# Mutations in a minibinder against an Acinetobacter HIRAN domain-containing protein

The surface covered by the binder was a patch of loops and adjoining strands on a HIRAN domain-containing protein from Acinetobacter. The binder was a 63-residue minibinder with three helices.

Target sequence: MVDIVGEQSYQANLRKIAGPKQEKSKYVEVMARVVSEPFNAYDKNAVKIEINGLTVGYLSRNDAKLLAGKVINKTVPALINGGWLDNDSEGSYGVKLGIQSLNELI

Starting binder sequence: PPPLTPEEQREGQAIYELMTQEERLRLIAEAQRVGGDSPEDRVAYYAFVRSFLARHRARLRAA

The predicted pose of the binder on its target:
């Protein structure tokens, strides 16, 4: 599976998609849209991840650079995990793409 | 020039979604030539984007 980054900025969106935090870590299987974002102010190579039309994160800068020059617009399996809350700790929601390599996005 | 605002980013992405595949490939290729990752290259990239927005904004009104 391929990790994404930036989920910390999209926790409200992930809560909306996966539901409120619970004692056990989430395991929510979804489909994610992986799409080029050429007008991103911080990275012209940025590749955004959306679930249910909501942004949930981005490919890492290094992974995006490997795809530079390609038009990315694919729907792939994804997993939402984390999102736990118990008496002693709380965990953020995370997202993994259900692909083996970045080449599956071309 | 300042960094792209969130509104400029949204506007650009909306125009991009209206473009054909051929137009998108040309745009991405042109953006790759404009600059790299340095702060100086970002200044050129922001200017490129603002020029693009000025040229193509009318597409949003027609859509």
């Amino acid at each position: 599976m391929v990790d994404i980054v930036g989920e910390q900025s999209y926790q409200a969106n992930l809560r909306k998609i996966a539901g409120p935090k619970q004692e056990k870590s989430k395991y929510v299987e979804v489909m994610a849209r992986v799409v080029s974002e050429p007008f991103n102010a911080y990275d012209k190579n940025a590749v955004k991840i959306e679930i249910n039309g909501l942004t949930v994160g981005y490919l890492s800068r290094n992974d995006a650079k490997l795809l530079a020059g390609k038009v990315i617009n694919k729907t792939v399996p994804a997993l939402i995990n984390g999102g736990w809350l118990d008496n002693d700790s709380e965990g953020s929601y995370g997202v993994k793409l259900g692909i083996q390599s970045l080449n599956e996005l071309i | 020039p300042p960094p792209l605002t969130p509104e400029e980013q949204r506007e650009g992405q909306a125009i991009y979604e209206l473009m054909t595949q051929e137009e998108r490939l040309r745009l991405i290729a042109e953006a790759q030539r404009v600059g790299g990752d340095s702060p100086e290259d970002r200044v050129a990239y922001y200017a490129f984007v603002r020029s693009f927005l000025a040229r193509h904004r009318a597409r949003l009104r027609a859509a």

The strands contributed target residues R33, V35, S36 and K48, and the loops contributed E37 to A41, K44, N45 and A68 to V71. However plausible, all structures and binding effects here were computed, not measured. Each mutant was made from, and compared with, the best design so far, called the incumbent. All mutations were in the binder.

## R24F and Y46M

The first mutant replaced R24 in helix 2 and Y46 in helix 3. Neither had assignable contacts, because the starting design could not be placed reliably on the target. The prediction was that this mutant, if tested, would come out behind the starting design. Its placement was also uncertain, so contacts offered no explanation.

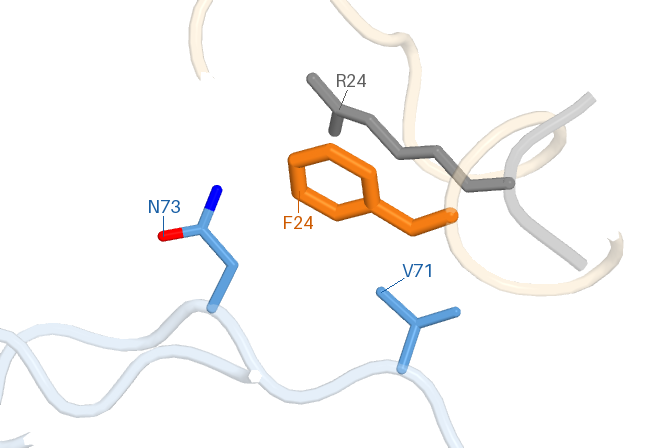
R24F is shown near target V71 and N73, with the old side chain in gray, the new one in orange and target residues in blue. Throughout, dashed lines are the polar contacts of just the one model drawn; the text goes by what most predictions agree on, which may be fewer bonds.

## Q9Y and Y16M

Both mutations fell in helix 1 of the starting design, where the partners of Q9 and Y16 were undefined. Together they seemed to diminish predicted affinity. Again no dependable binding geometry emerged, and the two effects could not be separated.

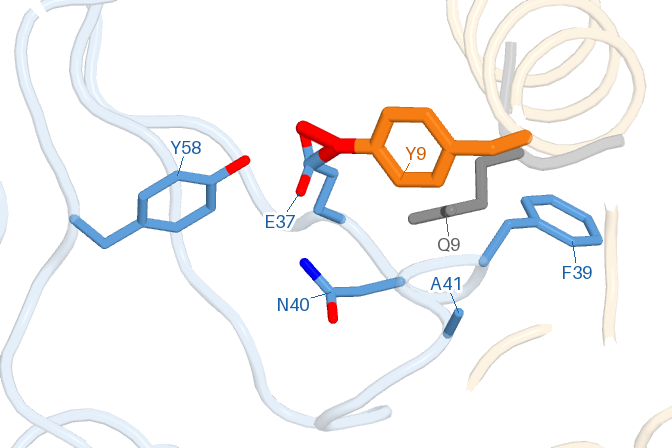
Q9Y is shown with target E37, F39, N40, A41 and Y58.

## Y45F and F48W

This mutant changed two aromatic residues in helix 3, neither with established contacts. Modelled in complex with the target, it was seemingly a far stronger binder, and it became the incumbent.

The binder now took up a defined position, with F45 against target K44 and W48 grazing target F39. Removing the tyrosine hydroxyl may have suited the aliphatic part of the lysine, while the larger indole may have filled space beside F39. Neither mutation was tried alone.

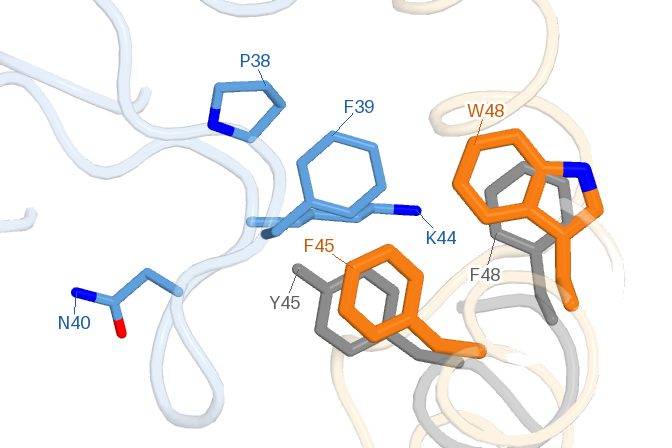
Y45F and F48W are shown with target P38, F39, N40 and K44.

## G12A

G12A added a methyl group in helix 1, where the glycine had only brushed target F39. If tested, the mutant was expected to fall behind the incumbent.

A12 rested against F39, as did binder F45 and W48, and binder I28 reached target P38. These added contacts did not explain the loss. Possibly the methyl took up room that F39 needed to sit favorably among the helices.

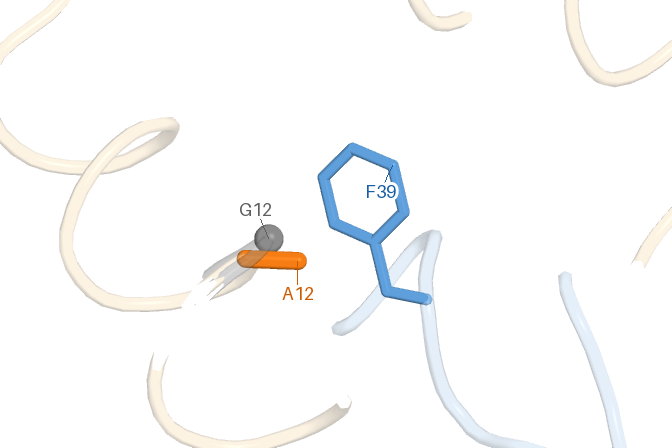
G12A is shown beside target F39.

## Q9L and R24E

In the incumbent, Q9 lay against target N40 and A41 and hydrogen-bonded to the A41 backbone, while R24 lay against target V71. Changing them to leucine and glutamate seemed to diminish predicted affinity sharply.

The binder could no longer be placed with confidence. Leucine cannot form the side-chain hydrogen bond that Q9 made, a plausible cause, but the charge reversal at position 24 may also have contributed.

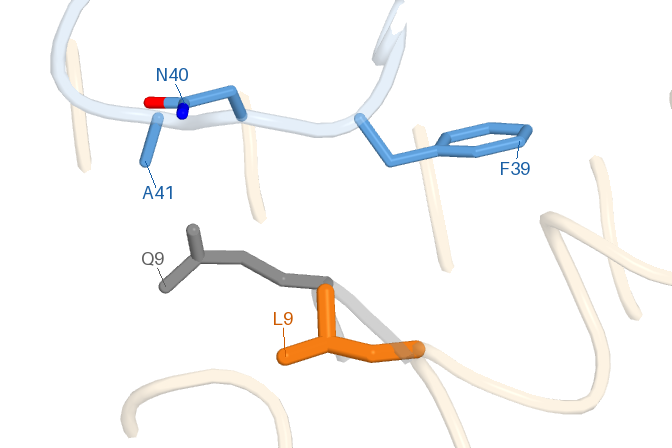
Q9L is shown with target F39, N40 and A41.

## Q13E

Q13, in helix 1, hydrogen-bonded to the backbone of target S36 and lay against target E37. The modelled Q13E variant was seemingly a weaker binder.

E13 stayed against E37 but lost the hydrogen bond, and binder Y16 lost contact with S36. Glutamate lacks the amide donor of glutamine and placed a negative charge beside another, and both probably counted against it.

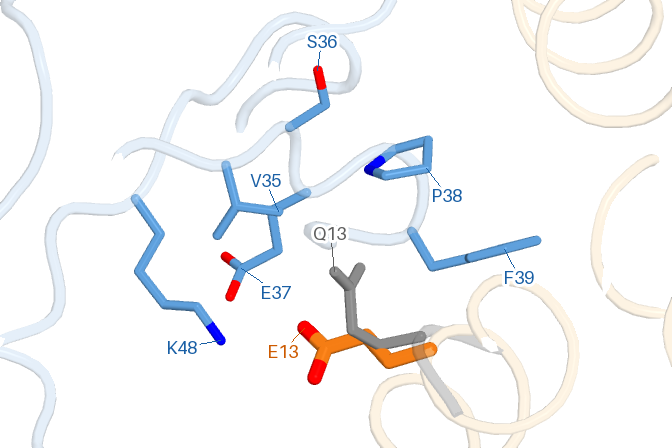
Q13E is shown with target residues including S36, E37 and K48.

## R24Q

This mutant changed only R24, which rested on target V71, to glutamine. If tested, it was expected to come out ahead of the incumbent, and R24Q was carried forward.

Q24 kept the V71 contact, while binder Q21 lost its own, so contacts did not account for the gain. A neutral, polar side chain of moderate size may have suited this spot beside a valine. Phenylalanine and glutamate had appeared here only in double mutants, which left their individual effects unknown.

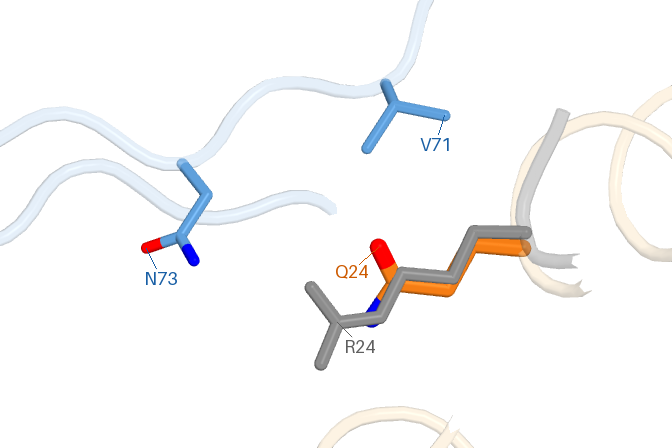
R24Q is shown with target V71 and N73.

## L25E and V49T

L25, in helix 2, touched target V71, and V49, in helix 3, touched target F39. Making both polar seemed to enhance predicted affinity, and this mutant became the incumbent.

E25 and T49 kept the same partners, while binder Q32 gained contact with target A68 and binder F45 with F39. Threonine closely matches valine in shape, and glutamate has methylene groups that can rest on a valine, which may explain why the packing survived. The gain could not be assigned to either mutation.

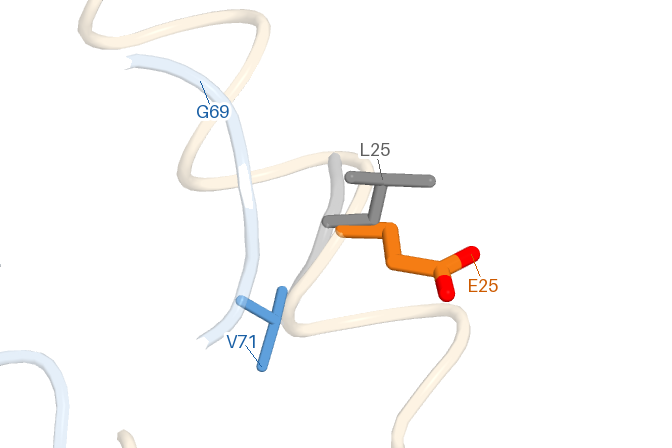
L25E is shown with target G69 and V71.

## G36Y and F45L

Binder G36, in the loop between helices 2 and 3, lightly touched target K44, and F45 lay against both F39 and K44. With tyrosine and leucine in their places, the modelled variant was seemingly a far weaker binder.

Y36 still only skimmed K44, and L45 kept K44 but lost F39. The backbone hydrogen bond from binder A31 to K44 disappeared, as did the contact of binder Y16 with target S36. Leucine may have been too small to span both partners, or the loop may have needed the flexibility of glycine.

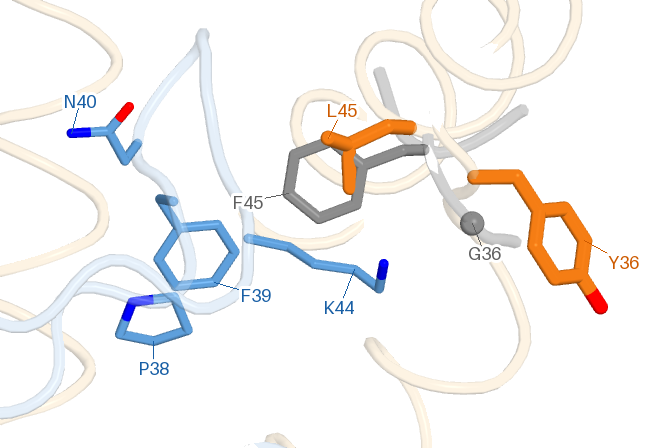
F45L and G36Y are shown with target P38, F39, N40 and K44.

## Y46H

Y46, in helix 3, lay against target A41 and hydrogen-bonded to its backbone. The prediction was that Y46H, if tested, would trail the incumbent.

H46 made only marginal contact with A41 and no hydrogen bond. The shorter side chain probably could not reach as far as the tyrosine hydroxyl had.

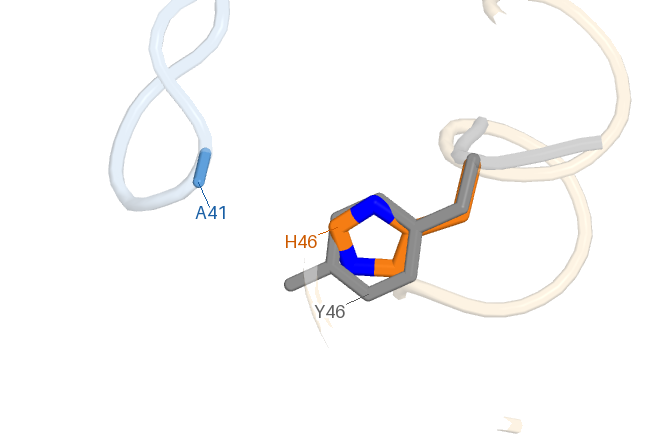
Y46H is shown beside target A41.

## L27Q

L27, in helix 2, sat against the ring of target F39. Replacing it with glutamine seemed to cause a large drop in predicted affinity.

Q27 still met F39, but contacts were lost further along the helix: binder I28 with target V71, binder Q32 with target A68, and the backbone hydrogen bond from binder A31 to target K44. A polar amide in this nonpolar pocket probably disturbed the seating of helix 2.

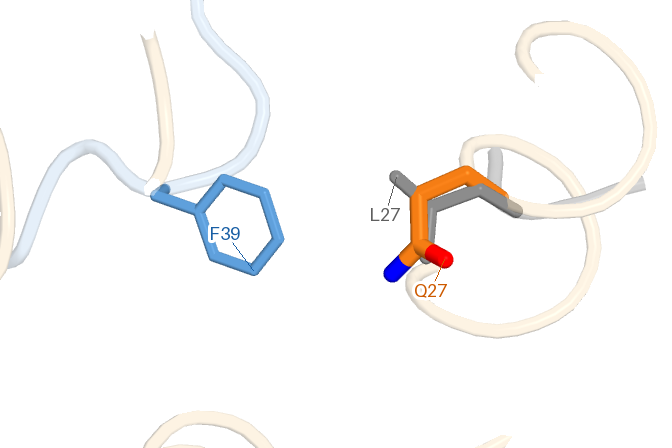
L27Q is shown beside target F39.

## V43Q and H56N

V43 and H56 both lay in helix 3, and neither made a persistent contact with the target. The variant carrying V43Q and H56N was seemingly a stronger binder in the modelled complex, and both mutations were retained.

Q43 and N56 also stayed clear of the target, so contacts did not explain the gain. An effect on the binder's own fold or surface was possible.

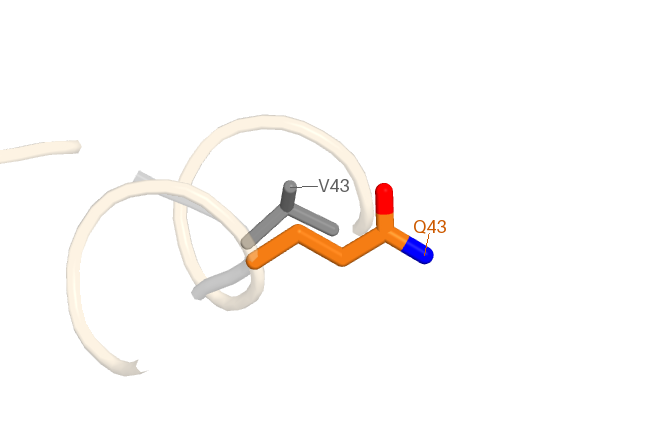
V43Q is shown, with no target residue close enough to be drawn.

## L27V

This mutant shortened L27, which touched target F39, to valine. If tested, it was expected to finish behind the incumbent.

V27 touched both P38 and F39, and binder I28 also reached P38. However, binder Y16 lost target S36, and the hydrogen bond from binder A31 to target K44 was gone. Together with L27Q, this suggested that the position needed the length and shape of leucine as well as its nonpolar character.

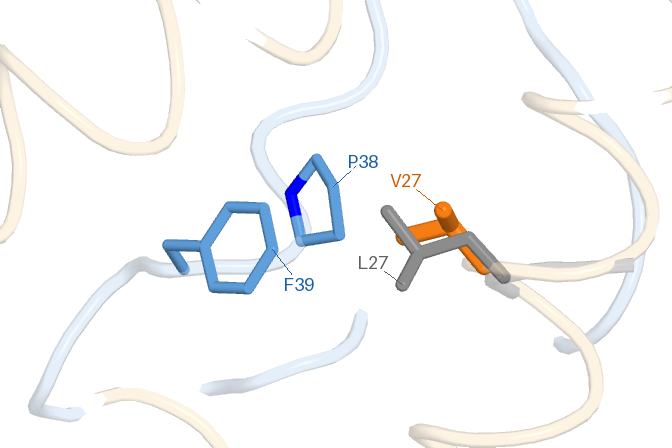
L27V is shown with target P38 and F39.

## P6E

P6, near the start of helix 1, had no lasting contact with the target. P6E seemed to leave predicted affinity essentially intact, and the incumbent was kept. E6 likewise stayed off the target, which probably explained the tolerance.

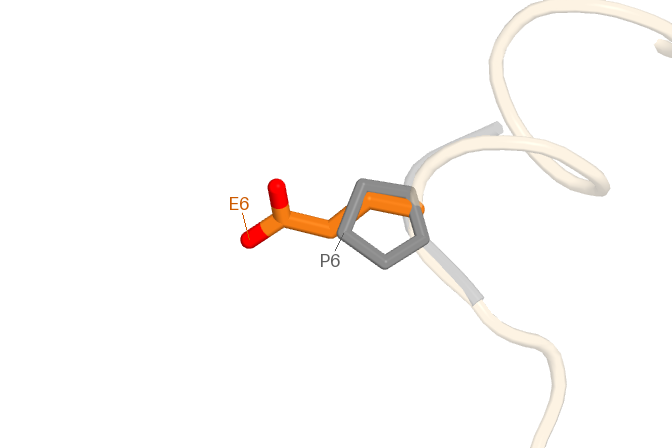
P6E is shown, with no target residue near enough to appear.

## P6E and G12A

This mutant combined changes at P6, away from the interface, and G12, in faint contact with target F39. In the modelled complex it was seemingly a weaker binder.

E6 made no steady contact, and A12 again pressed against F39. Binder I28 gained target P38 and binder F45 gained target N40, while binder Y16 lost target S36. Since P6E alone had been about neutral and G12A unfavorable, alanine was the likely cause.

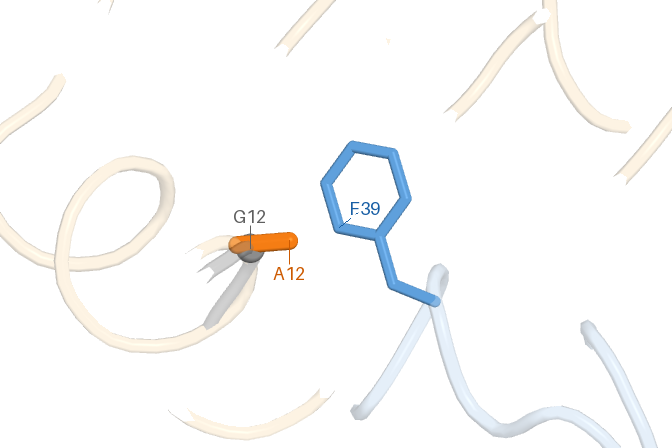
G12A is shown next to target F39.

## L27V and A58S

L27 contacted target F39, whereas A58, in helix 3, had no regular target partner. If tested, the double mutant was expected to come out behind the incumbent.

V27 again met P38 and F39, and S58 remained off the interface. Binder I28 gained target P38 but lost V71. The result matched that of L27V alone, so valine probably accounted for it, with no evident rescue by serine.

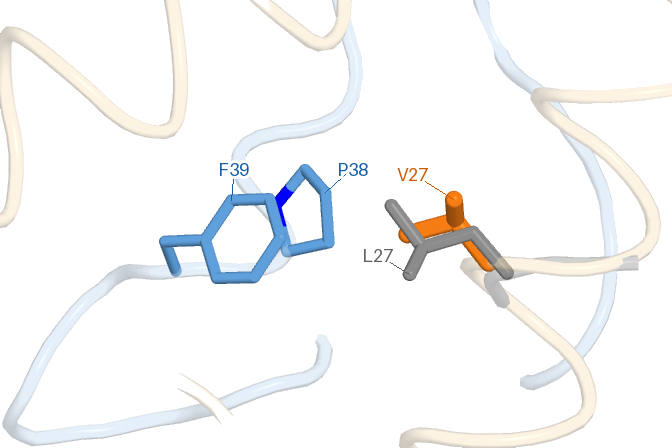
L27V is shown alongside target P38 and F39.

## The final design

The best design overall was the incumbent established by V43Q and H56N, which also carried R24Q, L25E, Y45F, F48W and V49T. It was predicted to bind far better than the starting design, with a confidently modelled interface.

Final binder sequence: PPPLTPEEQREGQAIYELMTQEEQERLIAEAQRVGGDSPEDRQAFYAWTRSFLARNRARLRAA

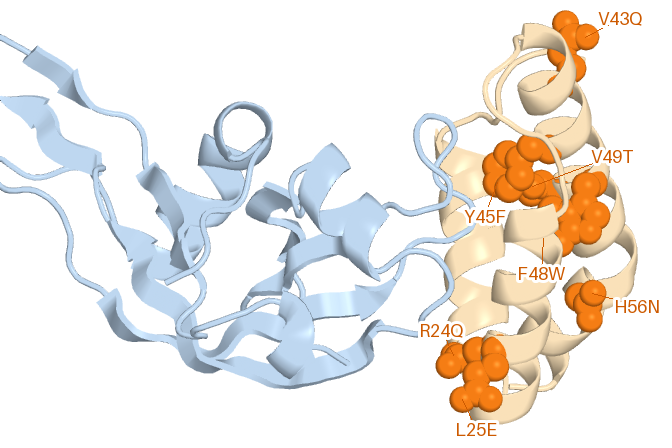
The whole final complex is shown with the target in pale blue, the binder in pale orange and side chains that differ from the start as orange spheres.

## What the target wanted from a binder

The predictions favored a largely nonpolar pocket around target F39, formed by binder L27, F45, W48, T49 and F52. Leucine was preferred to glutamine or valine at position 27, and glycine to alanine at position 12. F45 and W48 were favored as a pair, with F45 also reaching target K44.

Around this pocket, the predictions favored side chains able to hydrogen-bond to the target backbone: binder Q13 to S36, and binder Y46 and Q9 to A41, although Q9 was never changed alone. The backbone of binder A31, V34 and G35 bonded to target K44. Binder Y16 lay against target S36 and P38, and binder E17 formed a salt bridge with target R33, but these were not probed individually.

At the target loop from A68 to V71, the favored design combined nonpolar I28 with polar Q24, E25 and Q32, the last also hydrogen-bonding to target N45. The predictions argued against a negative charge beside target E37, a shorter side chain at binder position 46, added bulk at position 12, and the combination of G36Y with F45L. Extra contacts near target P38 and F39 did not by themselves signal a better design.